Researcher: A histidine, the residue that gives this enzyme family its name, sits in a loop at the site. The target is a histidine phosphatase family protein from Actinomycetes, and the binder is a 90-residue minibinder.

Target sequence: MKLYLARHAESLANVEHVIASGIPGPALSELGRQQAESLADRLENADIAAIYHSRMLRTQQTAAPLSERLGLEMVELDGLHEVQLGDLAERSDTEAYDLLDKIAEEWNLDERLEIARPGGETGADVVRRMTGHFDEIRQRHTGKDAAVLAVAHGLCLRTSAQRWADGVSMEFAFRNLLPNASVIEIDVPDDPAERPVIRDWAGLDPTTAPKDEGGVL

Starting binder: HHSSDSEGSMSSESSSKLRKKRKKLSGGSSHLARLMEELLEAFKELQIHGEASRRNFNKVYKDLMSQVQNEEDKEDLKEFYKFFLRRFRF

Modelled complex:
Amino acid sequence: MKLYLARHAESLANVEHVIASGIPGPALSELGRQQAESLADRLENADIAAIYHSRMLRTQQTAAPLSERLGLEMVELDGLHEVQLGDLAERSDTEAYDLLDKIAEEWNLDERLEIARPGGETGADVVRRMTGHFDEIRQRHTGKDAAVLAVAHGLCLRTSAQRWADGVSMEFAFRNLLPNASVIEIDVPDDPAERPVIRDWAGLDPTTAPKDEGGVL
Amino acid sequence: HHSSDSEGSMSSESSSKLRKKRKKLSGGSSHLARLMEELLEAFKELQIHGEASRRNFNKVYKDLMSQVQNEEDKEDLKEFYKFFLRRFRF
Repeated sequence: MKLYLARHAESLANVEHVIASGIPGPALSELGRQQAESLADRLENADIAAIYHSRMLRTQQTAAPLSERLGLEMVELDGLHEVQLGDLAERSDTEAYDLLDKIAEEWNLDERLEIARPGGETGADVVRRMTGHFDEIRQRHTGKDAAVLAVAHGLCLRTSAQRWADGVSMEFAFRNLLPNASVIEIDVPDDPAERPVIRDWAGLDPTTAPKDEGGVL
Repeated sequence: HHSSDSEGSMSSESSSKLRKKRKKLSGGSSHLARLMEELLEAFKELQIHGEASRRNFNKVYKDLMSQVQNEEDKEDLKEFYKFFLRRFRF
């Protein structure tokens, strides 16, 4: 099957640069609602048979246009929510974003998954809950000639997708950020012994893209 | 070029915080202000067209950085670029 992992469309917190890790969290912006319609335009002919989202409102709102067009009921997965960053939650200052970048680097480049922000979750917690849901989706849809959409969040996807599937290095995932409503495309073999493969990373072909784009940094 | 005005308006809401940051960082430098305005216009394209425009946004950033000779102005342009990227970090 094909698995599409999407980052939610632009939220009101994205506009204000707020680290919004609360549940259900803010809604989409006006532009975010248009991005959600554009995602539906892209995927309406992609043979989507199931749609998943997190407990956060912005993921449900991102998936809703496609759900309505296809007449598919959306399924909420408890552990697809964004990384819980503890003491950084609801901050919008430069220091908070520097500390966010630092822990993401420690998880993904230094392989220190055991650390967390005070009051937050560890990188190991993020990987376990996210890949657990990817495995659940795989098990449910294996052997079907169809595609699946799961809408989640930027940091949790950049921490988990490259650990679940081949084709993208830790450094590539760390440095290549996910625009709002962008999609990671994954080929998931029917044979459970074969690893999934990332074929497209938010518009980048990982086999031909420069390994160091400066991180869209 | 004849583009939709409604797209421009929605981009304006999304970019208001970025325009304020541009004014703060560019100070009195008309050259730096112009470069930051060009970067903001490329970012508006990224907001509208999403991942299809990401390579172009990165290319514009690199080209604009190459036009700056002063190290302080380079750091200000880089700070402006990083300010955009907050929207993609979380």

Modeller: The structures and binding changes are all computed predictions, not measurements. That histidine is the target's H8, and the binder's tail reaches its neighbor R7. Each round is compared with the parent, the best design so far, and its changes carry forward only if it ranks better.

Researcher: What happens with the binder changes E51→Y and F88→W?

Modeller: Predicted binding is far weaker. In a binder loop, E51 forms a salt bridge with the target's R42 and a hydrogen bond to G203's backbone, whereas tyrosine just touches A202. In helix 5, F88 rests against the target's L177, L178 and P179, but tryptophan finds no lasting contact. The pose shifts, and either change could be responsible.

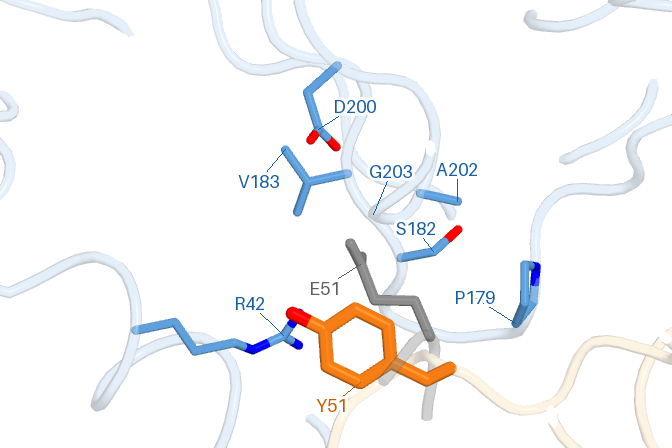
E51→Y near the target's R42, A202 and G203, with the old side chain gray, the new one orange and target residues blue. In every panel, a dashed line is a polar contact in that particular model; the text goes by what most predictions agree on, which may be fewer bonds.

Researcher: How about F83→H with F90→N?

Modeller: That pair ranks far worse. In helix 5, histidine loses F83's contact with the target's H17. At the binder's tip, asparagine keeps a backbone hydrogen bond to the target's R7 but gives up F90's largely hydrophobic surroundings, including I19, L100 and L155. The pose moves here too, and the two effects can't be separated.

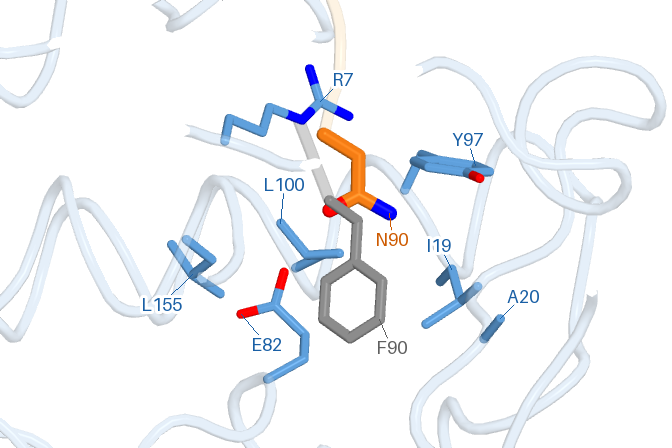
F90→N among the target's R7, I19, L100 and L155.

Researcher: And S12→N, in helix 2?

Modeller: The ranking is about the same. Neither serine nor asparagine holds a contact with the target, so this mild polar swap probably has little to act on.

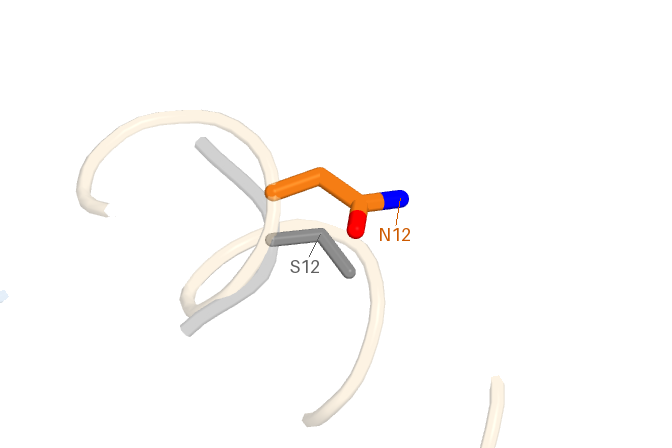
S12→N, with no target residue close enough to draw.

Researcher: What does F83→L do alone?

Modeller: The modelled interaction gets much weaker. Leucine loses the contact with the target's H17, and the binder's L85 and F90 let go of the target's V216 and V83. Hydrophobicity alone seems insufficient here; the flat ring may help seat helix 5.

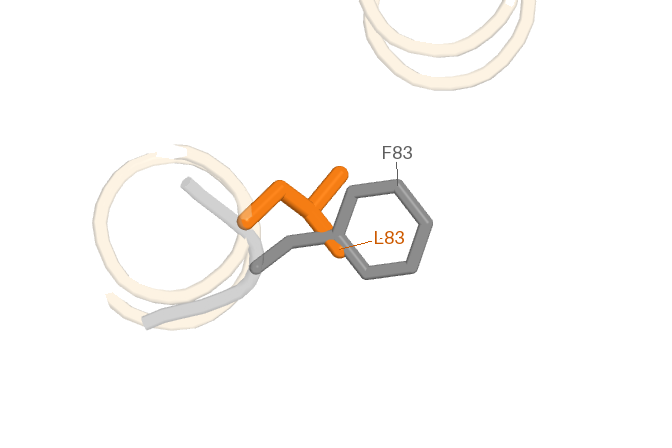
F83→L, with the old binder laid onto the new pose and no target residue close enough to draw.

Researcher: What about M10→Q?

Modeller: Predicted binding is essentially unchanged. Methionine in this binder loop only grazes the target's Q34, while glutamine lies against E30. That looks like one peripheral contact traded for another.

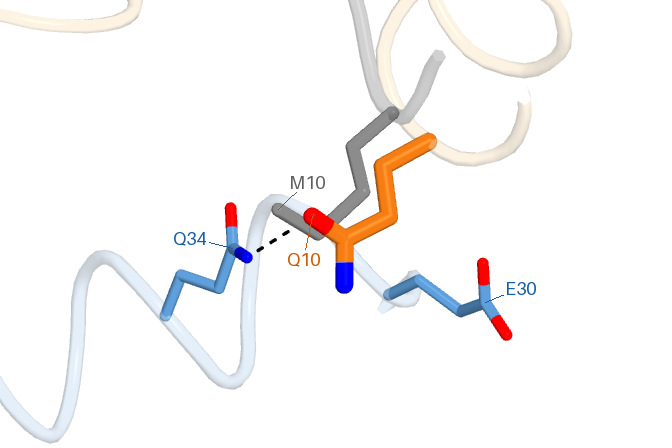
M10→Q beside the target's E30 and Q34.

Researcher: How does R54→F fare?

Modeller: It is computed to be unfavorable. From its loop, the arginine hydrogen-bonds to the backbone of the target's L177 and A202. Phenylalanine lies against L177, P179 and G214 but cannot donate those bonds, and the binder's L85 slips off the target's V216. In this parent, the new packing apparently fails to cover the loss.

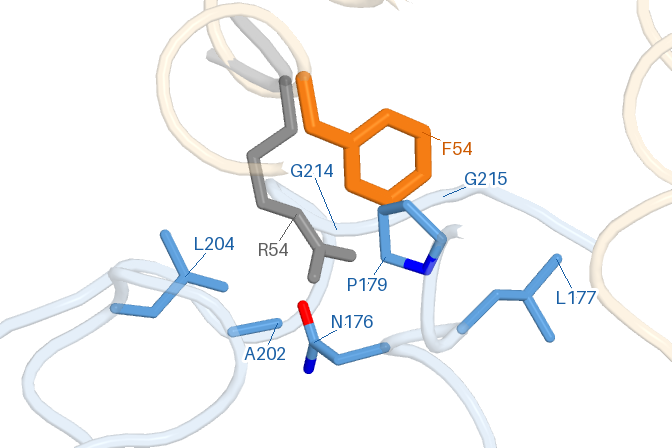
R54→F near the target's L177, P179, A202 and G214.

Researcher: And L18→Q together with R87→Y?

Modeller: The design ranks worse. L18, in helix 2, only brushes the target's H17, and glutamine makes no stable contact. R87, in helix 5, has a salt bridge to the target's E10 and hydrogen bonds to H17 and V15's backbone. Tyrosine occupies the same spot without those bonds. That seems the likelier cost, though neither change is isolated.

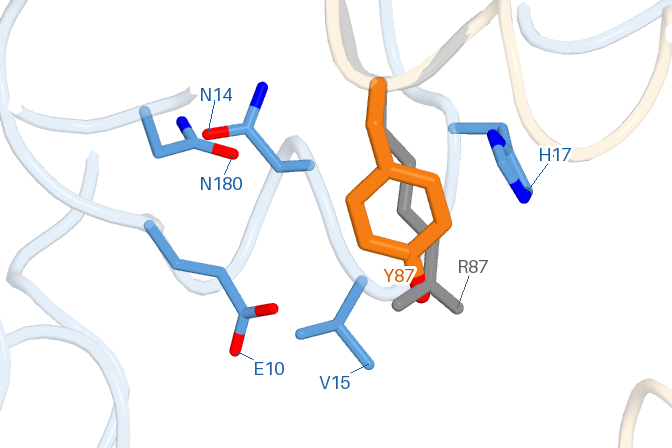
R87→Y among the target's E10, N14, V15 and H17.

Researcher: What comes of F83→Q?

Modeller: Predicted binding is much weaker. Glutamine doesn't hold the target's H17, and in helix 2 the binder's S14 and K17 lose their contacts too. Polar and aliphatic replacements both fall short, which suggests the phenyl ring matters, although its modest direct contact doesn't explain so large a drop.

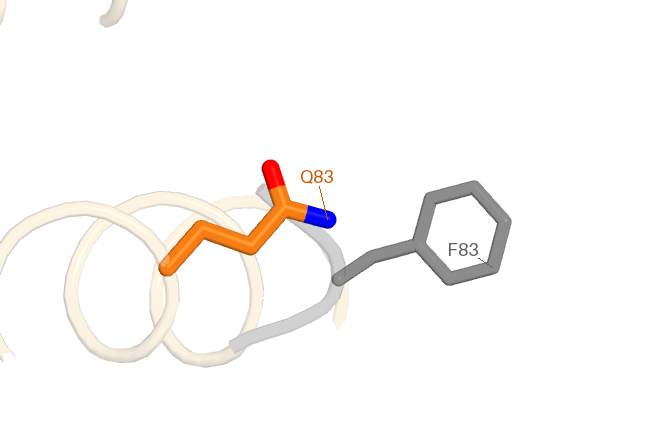
F83→Q, with the old binder laid onto the new pose and no target residue near enough to show.

Researcher: What about N58→L, in helix 4?

Modeller: It ranks about level with the parent. Asparagine has no persistent contact, while leucine meets the target's V216 and L217. These are suitable hydrophobic partners, but they sit at the end of the chain, where mobility may limit their value.

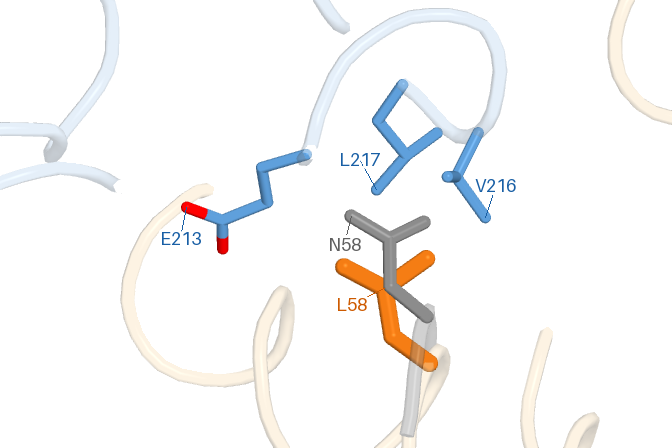
N58→L beside the target's E213, V216 and L217.

Researcher: And N58→W with F83→S?

Modeller: The modelled interaction gets far weaker. Tryptophan reaches the target's P210 and E213, serine loses the contact with H17, and the pose shifts. The earlier single changes at binder position 83 make serine a plausible cause, leaving tryptophan's own effect unknown.

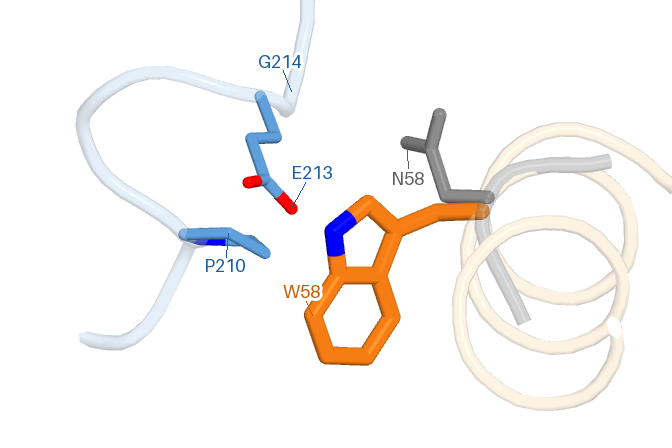
N58→W near the target's P210, E213 and G214, with the old binder laid onto the new pose.

Researcher: How do E51→V and Y81→L do?

Modeller: Together they are computed to be unfavorable. Valine touches the target's A202 and G203 but loses R42. In helix 5, leucine still meets the target's V216, without the hydroxyl to bond to its backbone. The binder's R87 also loses hold of the target's V15. Either change might account for the decline.

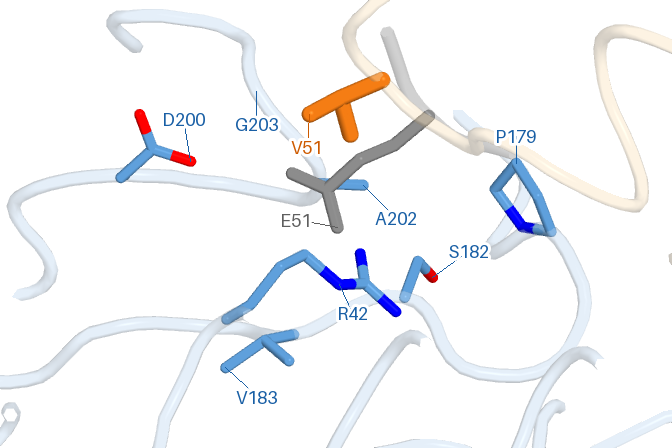
E51→V near the target's R42, A202 and G203.

Researcher: What does F90→T give?

Modeller: Predicted binding is stronger, and this becomes the parent. Threonine gives up the ring's hydrophobic contacts but keeps the backbone bond to the target's R7 and the contact with E82. It adds a backbone-to-backbone hydrogen bond with G154, while the binder's R89 gains the target's L100. A compact side chain may let the tail settle better. Asparagine made no such bond, but it came with F83→H and a shifted pose.

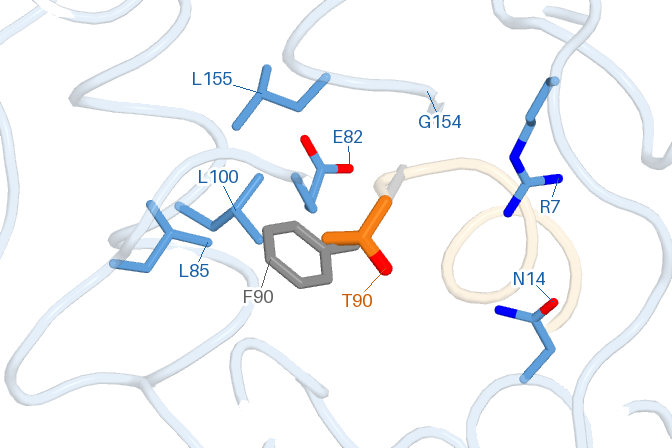
F90→T among the target's R7, E82, G154 and L155.

Researcher: And E51→F with K62→R?

Modeller: This ranks better, so both changes join T90 in the parent. Phenylalanine lies against the target's R42 and G203, giving up the salt bridge but removing a negative charge near D200. In helix 4, arginine replaces lysine's salt bridge to the target's D212 with a hydrogen bond to its backbone. The binder's R54 loses its backbone partners, while its N56 engages the target's G214, G215 and L217. This round alone can't divide the credit.

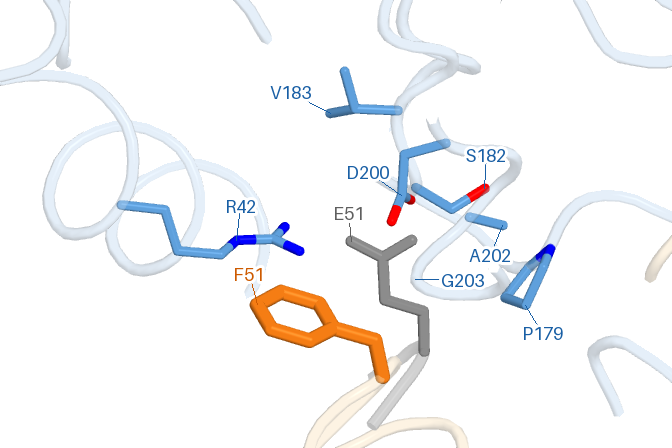
E51→F near the target's R42, D200 and G203.

Researcher: What if F51→E restores the glutamate while R62 stays?

Modeller: The modelled interaction gets weaker, so F51 remains. The salt bridge to the target's R42 and the binder's R54 hydrogen bonds return, but so does the like charge near the target's D200, and the binder's N56 loses G214 and G215. This isolates a benefit of phenylalanine in this parent, perhaps from contact with arginine's flat end and a repositioned loop. Tyrosine and valine also removed the charge, but both missed R42 and came with other changes.

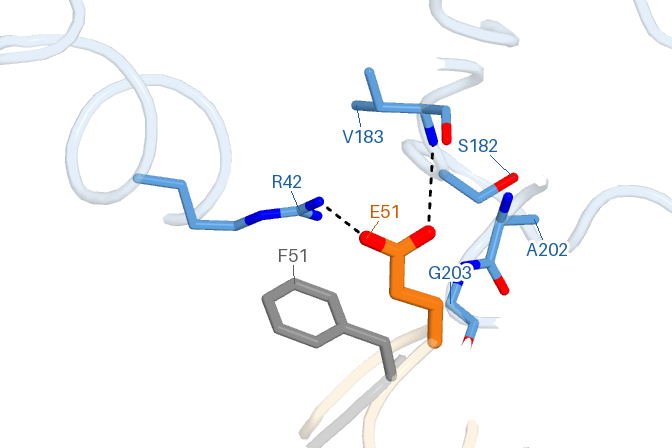
F51→E beside the target's R42, S182, A202 and G203.

Researcher: And K17→L along with F51→E?

Modeller: That combination ranks far worse. Glutamate behaves much as before, while leucine in helix 2 loses lysine's contacts with the target's E16 and H17. The drop exceeds that for F51→E alone, suggesting that lysine contributes, perhaps because a long, positive side chain suits the acidic E16.

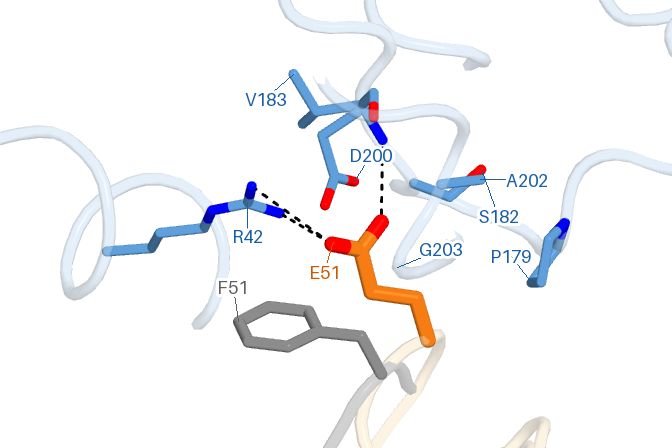
F51→E near the target's R42, V183, D200 and G203.

Researcher: Which design comes out best overall?

Modeller: The one carrying E51→F, K62→R and F90→T. It ranks far better than the start, and its interface is predicted with confidence.

Final binder: HHSSDSEGSMSSESSSKLRKKRKKLSGGSSHLARLMEELLEAFKELQIHGFASRRNFNKVYRDLMSQVQNEEDKEDLKEFYKFFLRRFRT

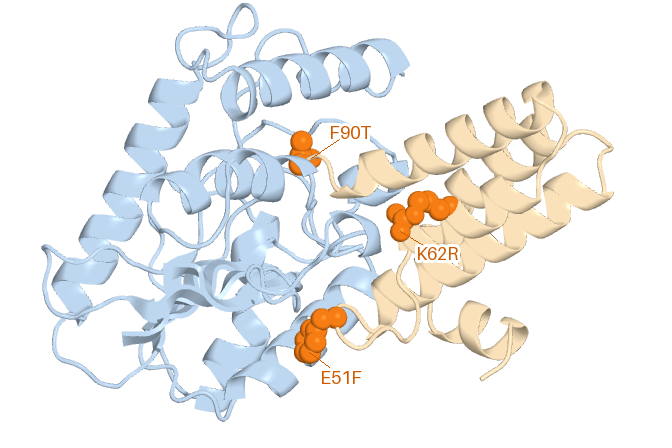
The whole final complex, with the target pale blue, the binder pale orange and side chains that differ from the start as orange spheres.

Researcher: So what does this target want from a binder?

Modeller: The predictions favor an interface built around helix 5 and the tail. The binder keeps F83 against the target's H17, R87 paired with E10, and F88 against L177 and P179, though the evidence for R87 and F88 comes from paired changes. Its R86 bonds to the target's S92 and T94, and its R89 pairs with D101, but neither is varied. At the tip, compact threonine is preferred to phenylalanine, with its backbone bonded to the target's G154.

Elsewhere, the predictions favor phenylalanine at binder position 51 beside the target's R42, and probably lysine at 17 beside E16. R62 is retained without separate evidence of benefit, and the single swaps at 10, 12 and 58 matter little. The predictions argue against returning glutamate to 51, against phenylalanine at 54 in the starting design, and most consistently against replacing F83.